# Minibinder design review: an IrrE N-terminal-like domain-containing protein

The target was a bacterial IrrE N-terminal-like domain-containing protein.

Target sequence: MRRRHFLFLLGGSLLLPLKTTPAWPICNSVSVLDAPLELEGKWGGSAPSDAAAVMERMRTACLAGVALVSDRQPDRLRVDNHAGTLPSIWLHSQPPRTGWIIVSIGTRDWCKLAYQFGHELGHVLCNSWQSDAKPQTPCQWIEEALVEAFSLRGLGLLADAWEHAPPFPRDAAFADAIRNYREKMVVDYRAASKEQDETASLRTWFNRHEASLHVNGGVKAAAGAVSTMLDLLESDATMIADLGALNRWPGRSGVALHHYLNLWEKSCAELKAPGRLPVRLRNLLAQQ

Starting binder: SIVPPELQDLFFFLVDGPVKELSNEELDEVLDLIEEFFKREYPYDDSIPSVIDFMRDRLHEAKK

Predicted starting complex, target first:
């Protein structure tokens, strides 16, 4: 009975279903649109419920009419405010399946809040909320430009919704403040795409900046691509679904550009997303 | 921007034990060393000082 006594000592291991459990996590059924917002931190002189209303409206604007397909969405979104800093997305492990957004606003900075939240929400949509979501060159600039454009597109839709049905009494006129905030950034990004050449294409900009993009994955380095991404997303809202297919492969943005675009297109096919963004970007970056 | 995963791992490590064992002054010294290390590892990432400032605030609040 030597092996039998050993097996009884391992009686807890007769819960062997744990050893036969698939290595892959069970797909999250909660949509980023429906994930509850859990506000934490210090909101200054702003009521947290007012900030939540702004972010809920921004999320709705960003995702309205999108048939979002993803196998990697969080169950909830935590949002902290830390004024006087830069906004970020954190890879929150507690509680599990939580996207953790840090915004940086002062008292009632609703345009900044909507913009910053929209940018970080874009990272969540791009599967950049989990513990393996390391930003890596040479391709992180694509995600940064896309999520900036996602937020700018969202601000335009938010302004329209705010004008029609403001979240606060008699506040419809604030829609113009949102539009003005958006247009200042759009003007700056269009200038960044052209630099000294009014005819510059995305390919021309990329050729000038490729070396920098190899070492810098931030939005400042990607600034010249933002207006092109915005034009794409505004031309066809179904392309928003393609963001949900980003970074679902080993190495994420840390692979060569041609490989990144191929992996992204394959990932879109796997999720039954349109696959238009990776194709459009490949064509725009080609020498033509 | 996305916070480097290694920096986040350090934050949760500090919360799990060291926050209770170190003074605020000692935590600040550790955070200063972490900041200098990550500024060298991510020289183009403007957000490192902001992330460290957030970590400092949360660790001071968590300390009892």
């Amino acid at each position: 009975m030597r092996r039998r006594h050993f097996l009884f000592l391992l009686g807890g291991s007769l819960l062997l279903p744990l050893k036969t459990t698939p290595a892959w996590p069970i797909c999250n059924s909660v949509s980023v649109l429906d994930a509850p917002l859990e506000l934490e931190g210090k909101w200054g002189g702003s009521a947290p419920s007012d900030a939540a209303a702004v972010m809920e409206r921004m999320r709705t604007a960003c995702l309205a009419g999108v048939a979002l397909v993803s196998d990697r969405q969080p169950d909830r979104l935590r949002v902290d405010n830390h004024a006087g800093t830069l906004p970020s997305i954190w890879l929150h492990s507690q509680p599990p399946r939580t996207g953790w957004i840090i915004v940086s606003i002062g008292t009632r900075d609703w345009c900044k809040l909507a913009y910053q939240f929209g940018h970080e929400l874009g990272h969540v949509l791009c599967n950049s909320w989990q513990s393996d979501a390391k930003p890596q060159t040479p391709c992180q600039w694509i995600e940064e430009a896309l999520v900036e454009a996602f937020s700018l597109r969202g601000l335009g839709l938010l302004a329209d919704a705010w004008e029609h049905a403001p979240p606060f009494p008699r506040d419809a006129a604030f829609a113009d403040a949102i539009r003005n905030y958006r247009e200042k950034m759009v003007v700056d990004y269009r200038a960044a795409s052209k630099e000294q050449d009014e005819t510059a294409s995305l390919r021309t900009w990329f050729n000038r900046h490729e070396a920098s993009l190899h070492v810098n994955g931030g939005v400042k380095a990607a600034a010249g691509a933002v207006s092109t991404m915005l034009d794409l997303l505004e031309s066809d809202a179904t392309m928003i679904a393609d963001l949900g297919a980003l970074n679902r492969w080993p190495g994420r943005s840390g692979v060569a550009l041609h490989h990144y675009l191929n992996l992204w297109e394959k990932s879109c096919a796997e999720l039954k997303a349109p696959g238009r963004l990776p194709v459009r970007l490949r064509n725009l970056l080609a020498q033509q | 921007s996305i916070v480097p995963p290694e920096l986040q791992d350090l934050f949760f490590f500090l919360v799990d034990g060291p926050v209770k064992e170190l003074s605020n002054e000692e935590l600040d010294e550790v955070l200063d060393l972490i900041e200098e290390f990550f500024k060298r590892e991510y020289p183009y990432d403007d957000s490192i000082p902001s992330v460290i400032d957030f970590m400092r605030d949360r660790l001071h609040e968590a300390k009892k």

Every structure and outcome described here was computed, and none was measured.

## p.Ser1Met/p.Phe13Tyr/p.Leu33Glu/p.Asp46Glu

The backbone of binder Ser1 hydrogen-bonded to target Ile89 and Glu120, and loop residue Asp46 formed a salt bridge with target Lys220. Binder Phe13 and Leu33 made no lasting contact. Relative to the starting design, these mutations made the predicted interaction stronger, and the variant became the current lead.

Met1 kept the backbone bonds and added packing against target Leu86 and Ser88, while Glu46 preserved the salt bridge. Tyr13 and Glu33 gained no steady partner. Methionine's longer, nonpolar side chain plausibly helped, although it was not tested alone.

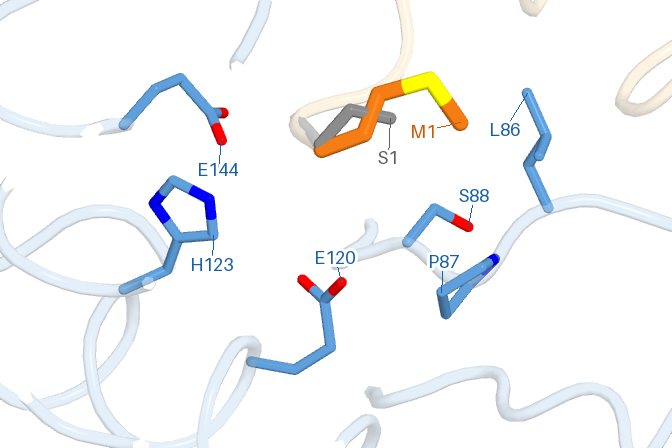
Binder p.Ser1Met near target Leu86, Ser88 and Glu120, with the old side chain gray, the new one orange and target residues blue. Throughout, dashed lines are the polar contacts of just the one model drawn; the discussion ignores those that don't recur across predictions.

## p.Gln8Val/p.Phe12Trp/p.Asp16Leu/p.Ala62Gly

In binder helix 1, Gln8 lay against target Trp90, Leu91 and His92 and hydrogen-bonded to the backbone there, while Phe12 touched target His92 and Trp100. Binder Asp16 and Ala62 had no regular partners. When these mutations went in, predicted affinity roughly held, and the current lead was retained.

Val8 kept only the Trp90 contact. Trp12 additionally reached target Gln94, which binder Leu16 grazed. The larger ring may have offset the lost hydrogen bonds.

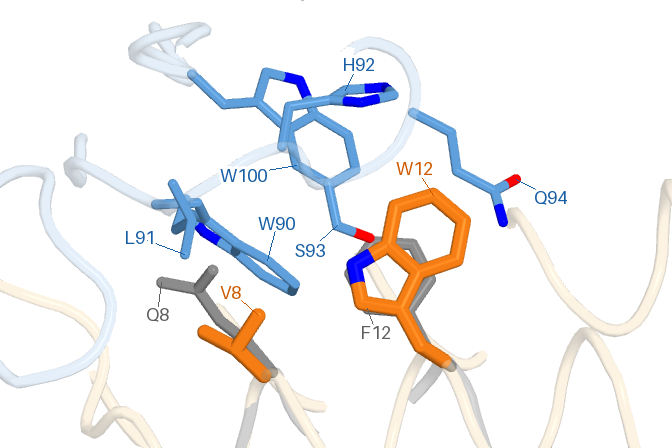
Binder p.Phe12Trp and p.Gln8Val near target Trp90, His92 and Gln94, with the old binder superposed on the new pose.

## p.Tyr44Glu/p.Ser50Phe/p.Met55Gln/p.Arg58Glu

Binder loop residue Tyr44 rested on target Val215 and Asn216. In binder helix 3, Ser50 touched target Thr85 and hydrogen-bonded to the Leu86 backbone, Met55 brushed target Trp90, and Arg58 paired with target Asp80. In terms of predicted binding, this variant was a large step backward and was dropped.

No reliable pose emerged. Glu58 could have repelled Asp80, and Phe50 replaced a small hydrogen-bonding side chain with a bulky ring, but the effects could not be separated.

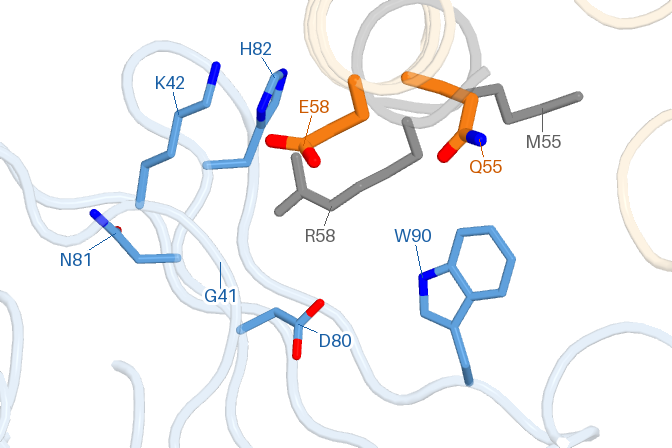
Binder p.Arg58Glu and p.Met55Gln near target Asp80, His82 and Trp90, with the variant superposed on the earlier pose.

## p.Val3Leu/p.Ala62Glu

Val3, in the binder's N-terminal loop, paired backbone to backbone with target Ile89 and leaned on target Trp90. Binder Ala62, late in helix 3, had no steady contact. The modelled hold on the target became much looser, and the mutations were discarded.

The binder could not be placed with confidence. Beta-branched valine favors an extended backbone, so leucine may have disturbed the pairing or fitted poorly beside Trp90.

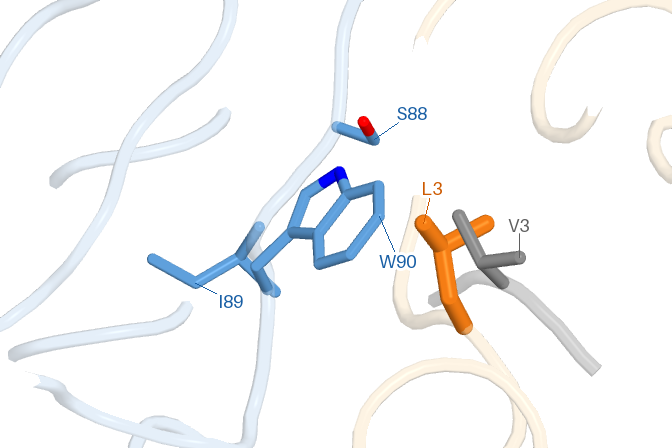
Binder p.Val3Leu beside target Ser88, Ile89 and Trp90.

## p.Phe12Leu/p.Glu46Asp

Binder Phe12 contacted target His92 and Trp100, and binder Glu46 paired with target Lys220. Compared with the current lead, the mutations made the predicted interaction weaker, and neither was kept.

Asp46 maintained the salt bridge, whereas Leu12 lost steady contact. Removing the aromatic ring was the likelier cause, though shortening the acid may have contributed.

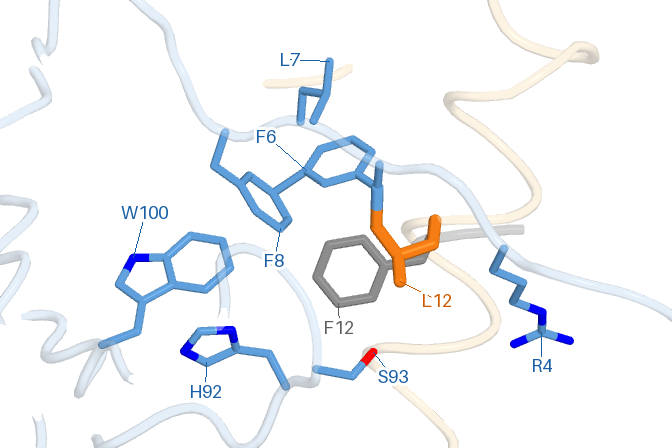
Binder p.Phe12Leu with target residues including His92 and Trp100.

## p.Val3Ser/p.Phe11Asp

Binder Val3 and the helix 1 residue Phe11 both sat against target Trp90, with Val3 also bonded to the target Ile89 backbone. With these mutations in the binder, predicted affinity fell sharply, so the current lead stood.

No dependable complex was obtained. Both mutations exchanged nonpolar groups for polar ones, which probably stripped away hydrophobic packing around Trp90.

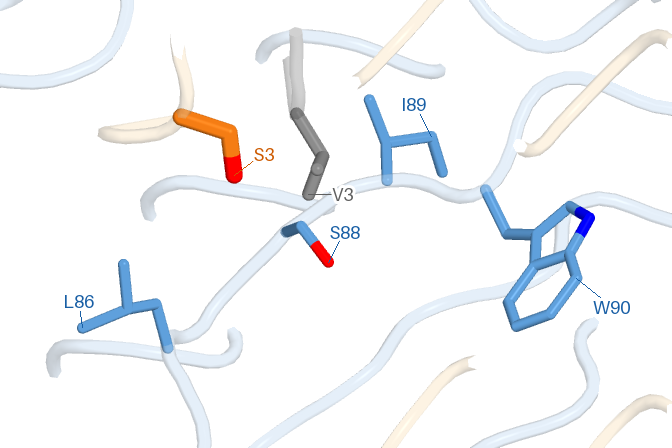
Binder p.Val3Ser near target Leu86, Ser88, Ile89 and Trp90.

## p.Gln8Ser/p.Tyr13Asp/p.Tyr44Gln/p.Phe54Arg

Phe54, in binder helix 3, nestled among target His82, Trp90, Trp100 and Ile102. Binder Gln8 engaged target Trp90 through His92, Tyr44 touched target Val215 and Asn216, and Tyr13 had no stable partner. For predicted binding, this was a major setback, and it was not carried forward.

The pose was uncertain. Charged arginine would suit that largely hydrophobic patch poorly, making it a prime suspect without clearing the other mutations.

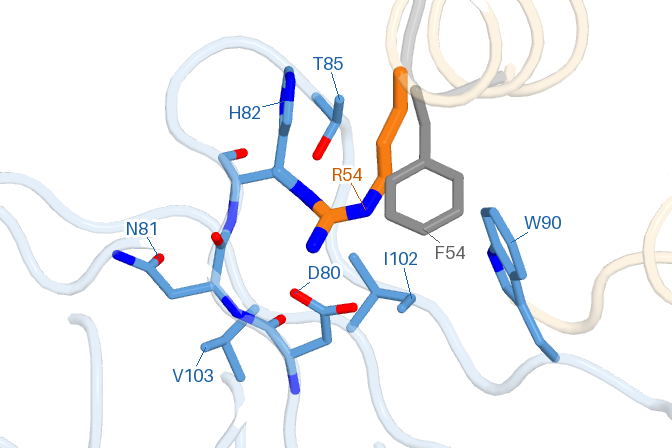
Binder p.Phe54Arg among target His82, Trp90 and Ile102.

## p.Met1Gly/p.Gln8Ile

Binder Met1 lay along target Leu86 and Ser88, and binder Gln8 hydrogen-bonded to the backbone of target Leu91 and His92. The effect of this pair was a far looser computed hold, leaving the current lead in place.

The variant found no well-defined position. Because valine had been tolerated at position 8, albeit alongside Trp12, losing glutamine's bonds seemed an incomplete explanation. Glycine may also have cost the N-terminus packing and rigidity.

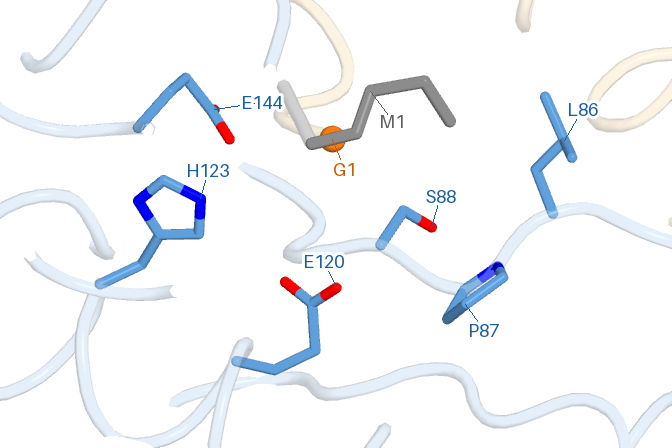
Binder p.Met1Gly near target Leu86, Ser88 and Glu120.

## p.Leu10Ile/p.Phe38Met

Neither Leu10 in binder helix 1 nor Phe38 in helix 2 consistently touched the target. Relative to the current lead, mutating them strengthened the predicted interaction, and both mutations were adopted.

The new residues also lacked steady contacts, but the pose shifted: binder Pro5 met target Pro135, and binder Gln8 lost its bond to the target His92 backbone. Repacking within the binder was possible, but the contacts did not explain the gain.

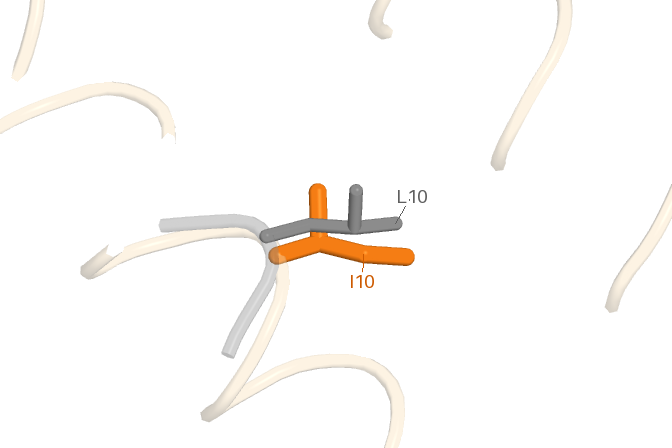
Binder p.Leu10Ile, with no target residue near enough to draw.

## p.Phe12Leu/p.Asp57Gly

Binder Phe12 now touched target Trp90 and His92, and Asp57 in helix 3 lay against target His82. Once these mutations were introduced, expected affinity dropped steeply, and the variant was set aside.

Both positions lost their contacts, and binder Pro5 left target Pro135, although binder Val51 met Trp90. Leucine again appeared unable to replace the ring, and glycine may also have destabilized helix 3.

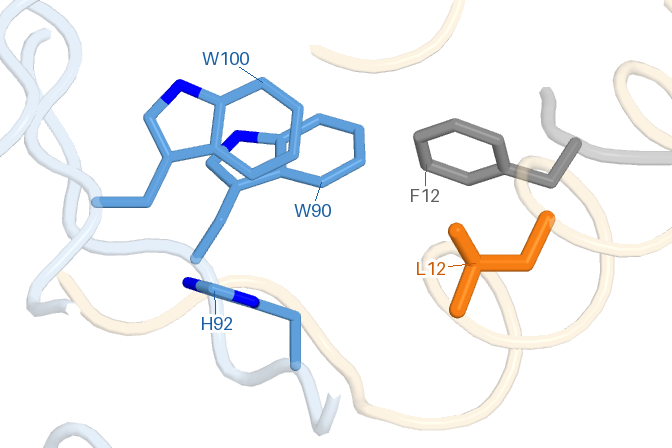
Binder p.Phe12Leu beside target Trp90, His92 and Trp100.

## p.Ile34Val/p.Tyr44His

Ile34 in binder helix 2 had no persistent contact, while binder Tyr44 rested on target Val215 and Asn216. In terms of predicted binding, the variant improved on the current lead and replaced it.

His44 retained that packing and added a hydrogen bond from its backbone to Asn216. Binder Phe54 reached target Thr85, and binder Arg58 hydrogen-bonded to target His82. The smaller ring may have let the binder settle closer, though Val34 could have shared in the effect.

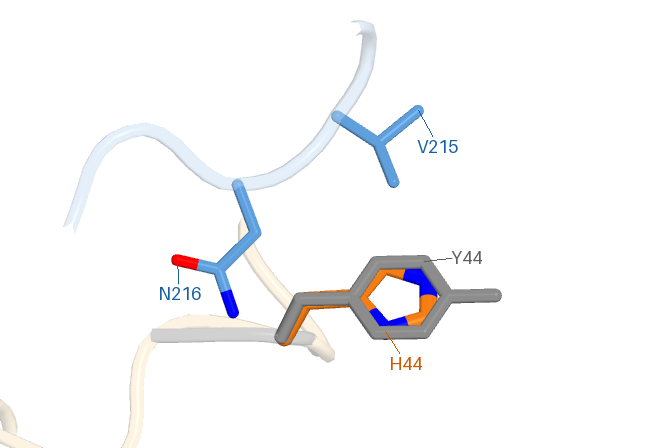
Binder p.Tyr44His beside target Val215 and Asn216, with the old binder superposed on the new pose.

## p.Asp9Gly/p.Asp16Ile

Both aspartates sat in binder helix 1 without steady target partners. Changing them loosened the predicted hold, so both were retained.

Neither replacement engaged the target, and the recently gained Phe54 and Arg58 contacts disappeared, as did His44's packing against target Asn216. Since leucine had been tolerated at position 16, a helix weakened by Gly9 was the more plausible, indirect cause.

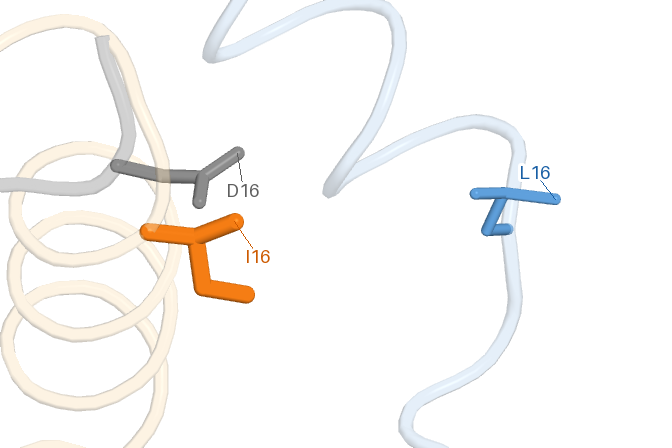
Binder p.Asp16Ile with target Leu16.

## p.Glu29Gln/p.Ser47Tyr

Glu29 in binder helix 2 made no lasting contact, and Ser47, early in helix 3, only skimmed target Leu86. Against the current lead, the mutations made the modelled interaction much weaker and were dropped.

Tyr47 packed against Leu86, and binder Val51 and Met55 met target Trp90. However, binder Pro5, Phe12 and Arg58 lost contacts with target Pro135, Trp90 and His82, respectively. The bulky ring may have gained local packing at the expense of the wider fit.

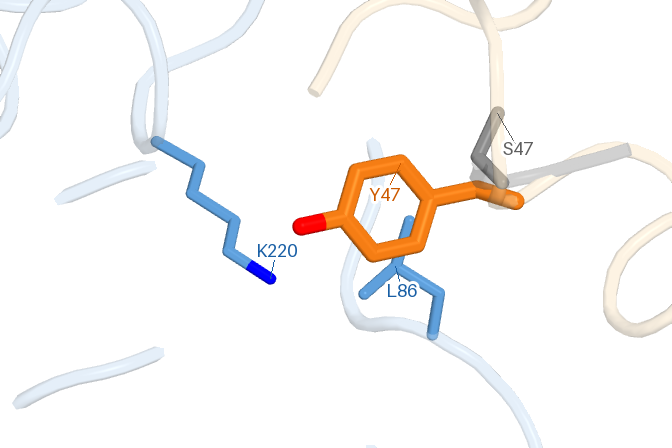
Binder p.Ser47Tyr near target Leu86 and Lys220.

## p.Val3Gln/p.Ser47Met

Binder Val3 engaged the target Ile89 backbone and Trp90, while binder Ser47 lay at the edge of target Leu86. With this pair introduced, computed affinity fell a long way, and the current lead was unchanged.

No trustworthy pose resulted. Losing valine's compact shape, adding bulk at position 47, or both would have fitted the earlier variants.

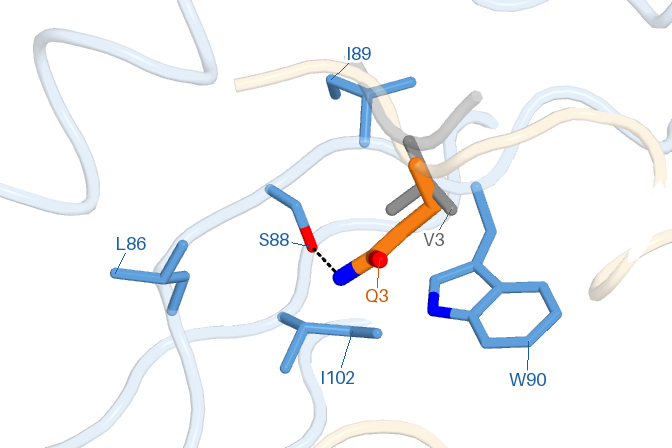
Binder p.Val3Gln near target Ser88, Ile89 and Trp90.

## p.Gln8Asp/p.Ile10Val

Binder Gln8 touched target Trp90 and Leu91 and hydrogen-bonded to the latter's backbone, whereas binder Ile10 had no steady contact. For predicted binding, the variant was a step forward, and both mutations were kept.

Asp8 preserved those contacts and added hydrogen bonds to the backbone and side chain of target His92. Binder Val10 met target Leu10, and binder Pro5, Phe11 and Phe12 reached target Leu91, Trp100 and Gln94, respectively. Phe12 left target Trp90, and His44 left target Asn216. A short carboxylate probably suited the hydrogen-bond donors around His92, although its effect was not separated from that of Val10.

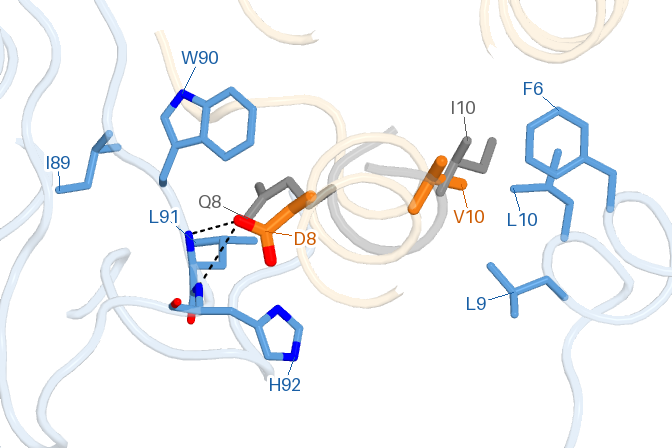
Binder p.Gln8Asp/p.Ile10Val near target Leu10, Trp90, Leu91 and His92.

## The resulting design

This last variant was the best overall, with predicted binding far better than the starting design's. It carried p.Ser1Met/p.Gln8Asp/p.Leu10Val/p.Phe13Tyr/p.Leu33Glu/p.Ile34Val/p.Phe38Met/p.Tyr44His/p.Asp46Glu.

Final sequence: MIVPPELDDVFFYLVDGPVKELSNEELDEVLDEVEEFMKREYPHDESIPSVIDFMRDRLHEAKK

Its confidently modelled interface also placed binder Tyr13, Val30, Glu33, Val34 and Phe37 against the target's N-terminal helix, although no variant established the value of those contacts.

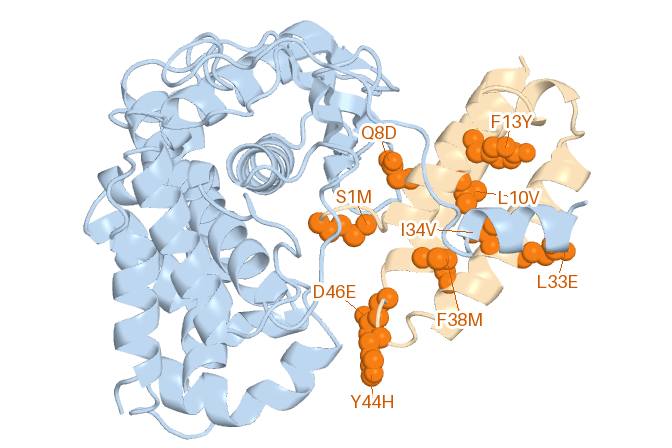
The final complex, with the target pale blue, the binder pale orange and side chains that differ from the start as orange spheres.

## What this target wants from a binder

The predictions favored hydrophobic packing around target Trp90, supplied by binder Val3, Phe11, Val51, Phe54 and Met55, together with an N-terminus paired to the target Ile89 backbone. They favored a long nonpolar side chain at binder position 1, valine at 3, a short hydrogen-bond acceptor at 8 and an aromatic ring at 12. At the periphery, the best design set His44 against target Val215, an acid at 46 against target Lys220, and Arg58 against target Asp80.

The predictions disfavored variants that replaced binder Val3, put charge at 11 or 54, placed leucine at 12, enlarged 47 or 50, reversed the charge at 58, or introduced glycine at 1, 9 or 57. Every variant combined mutations, so each preference remains an inference.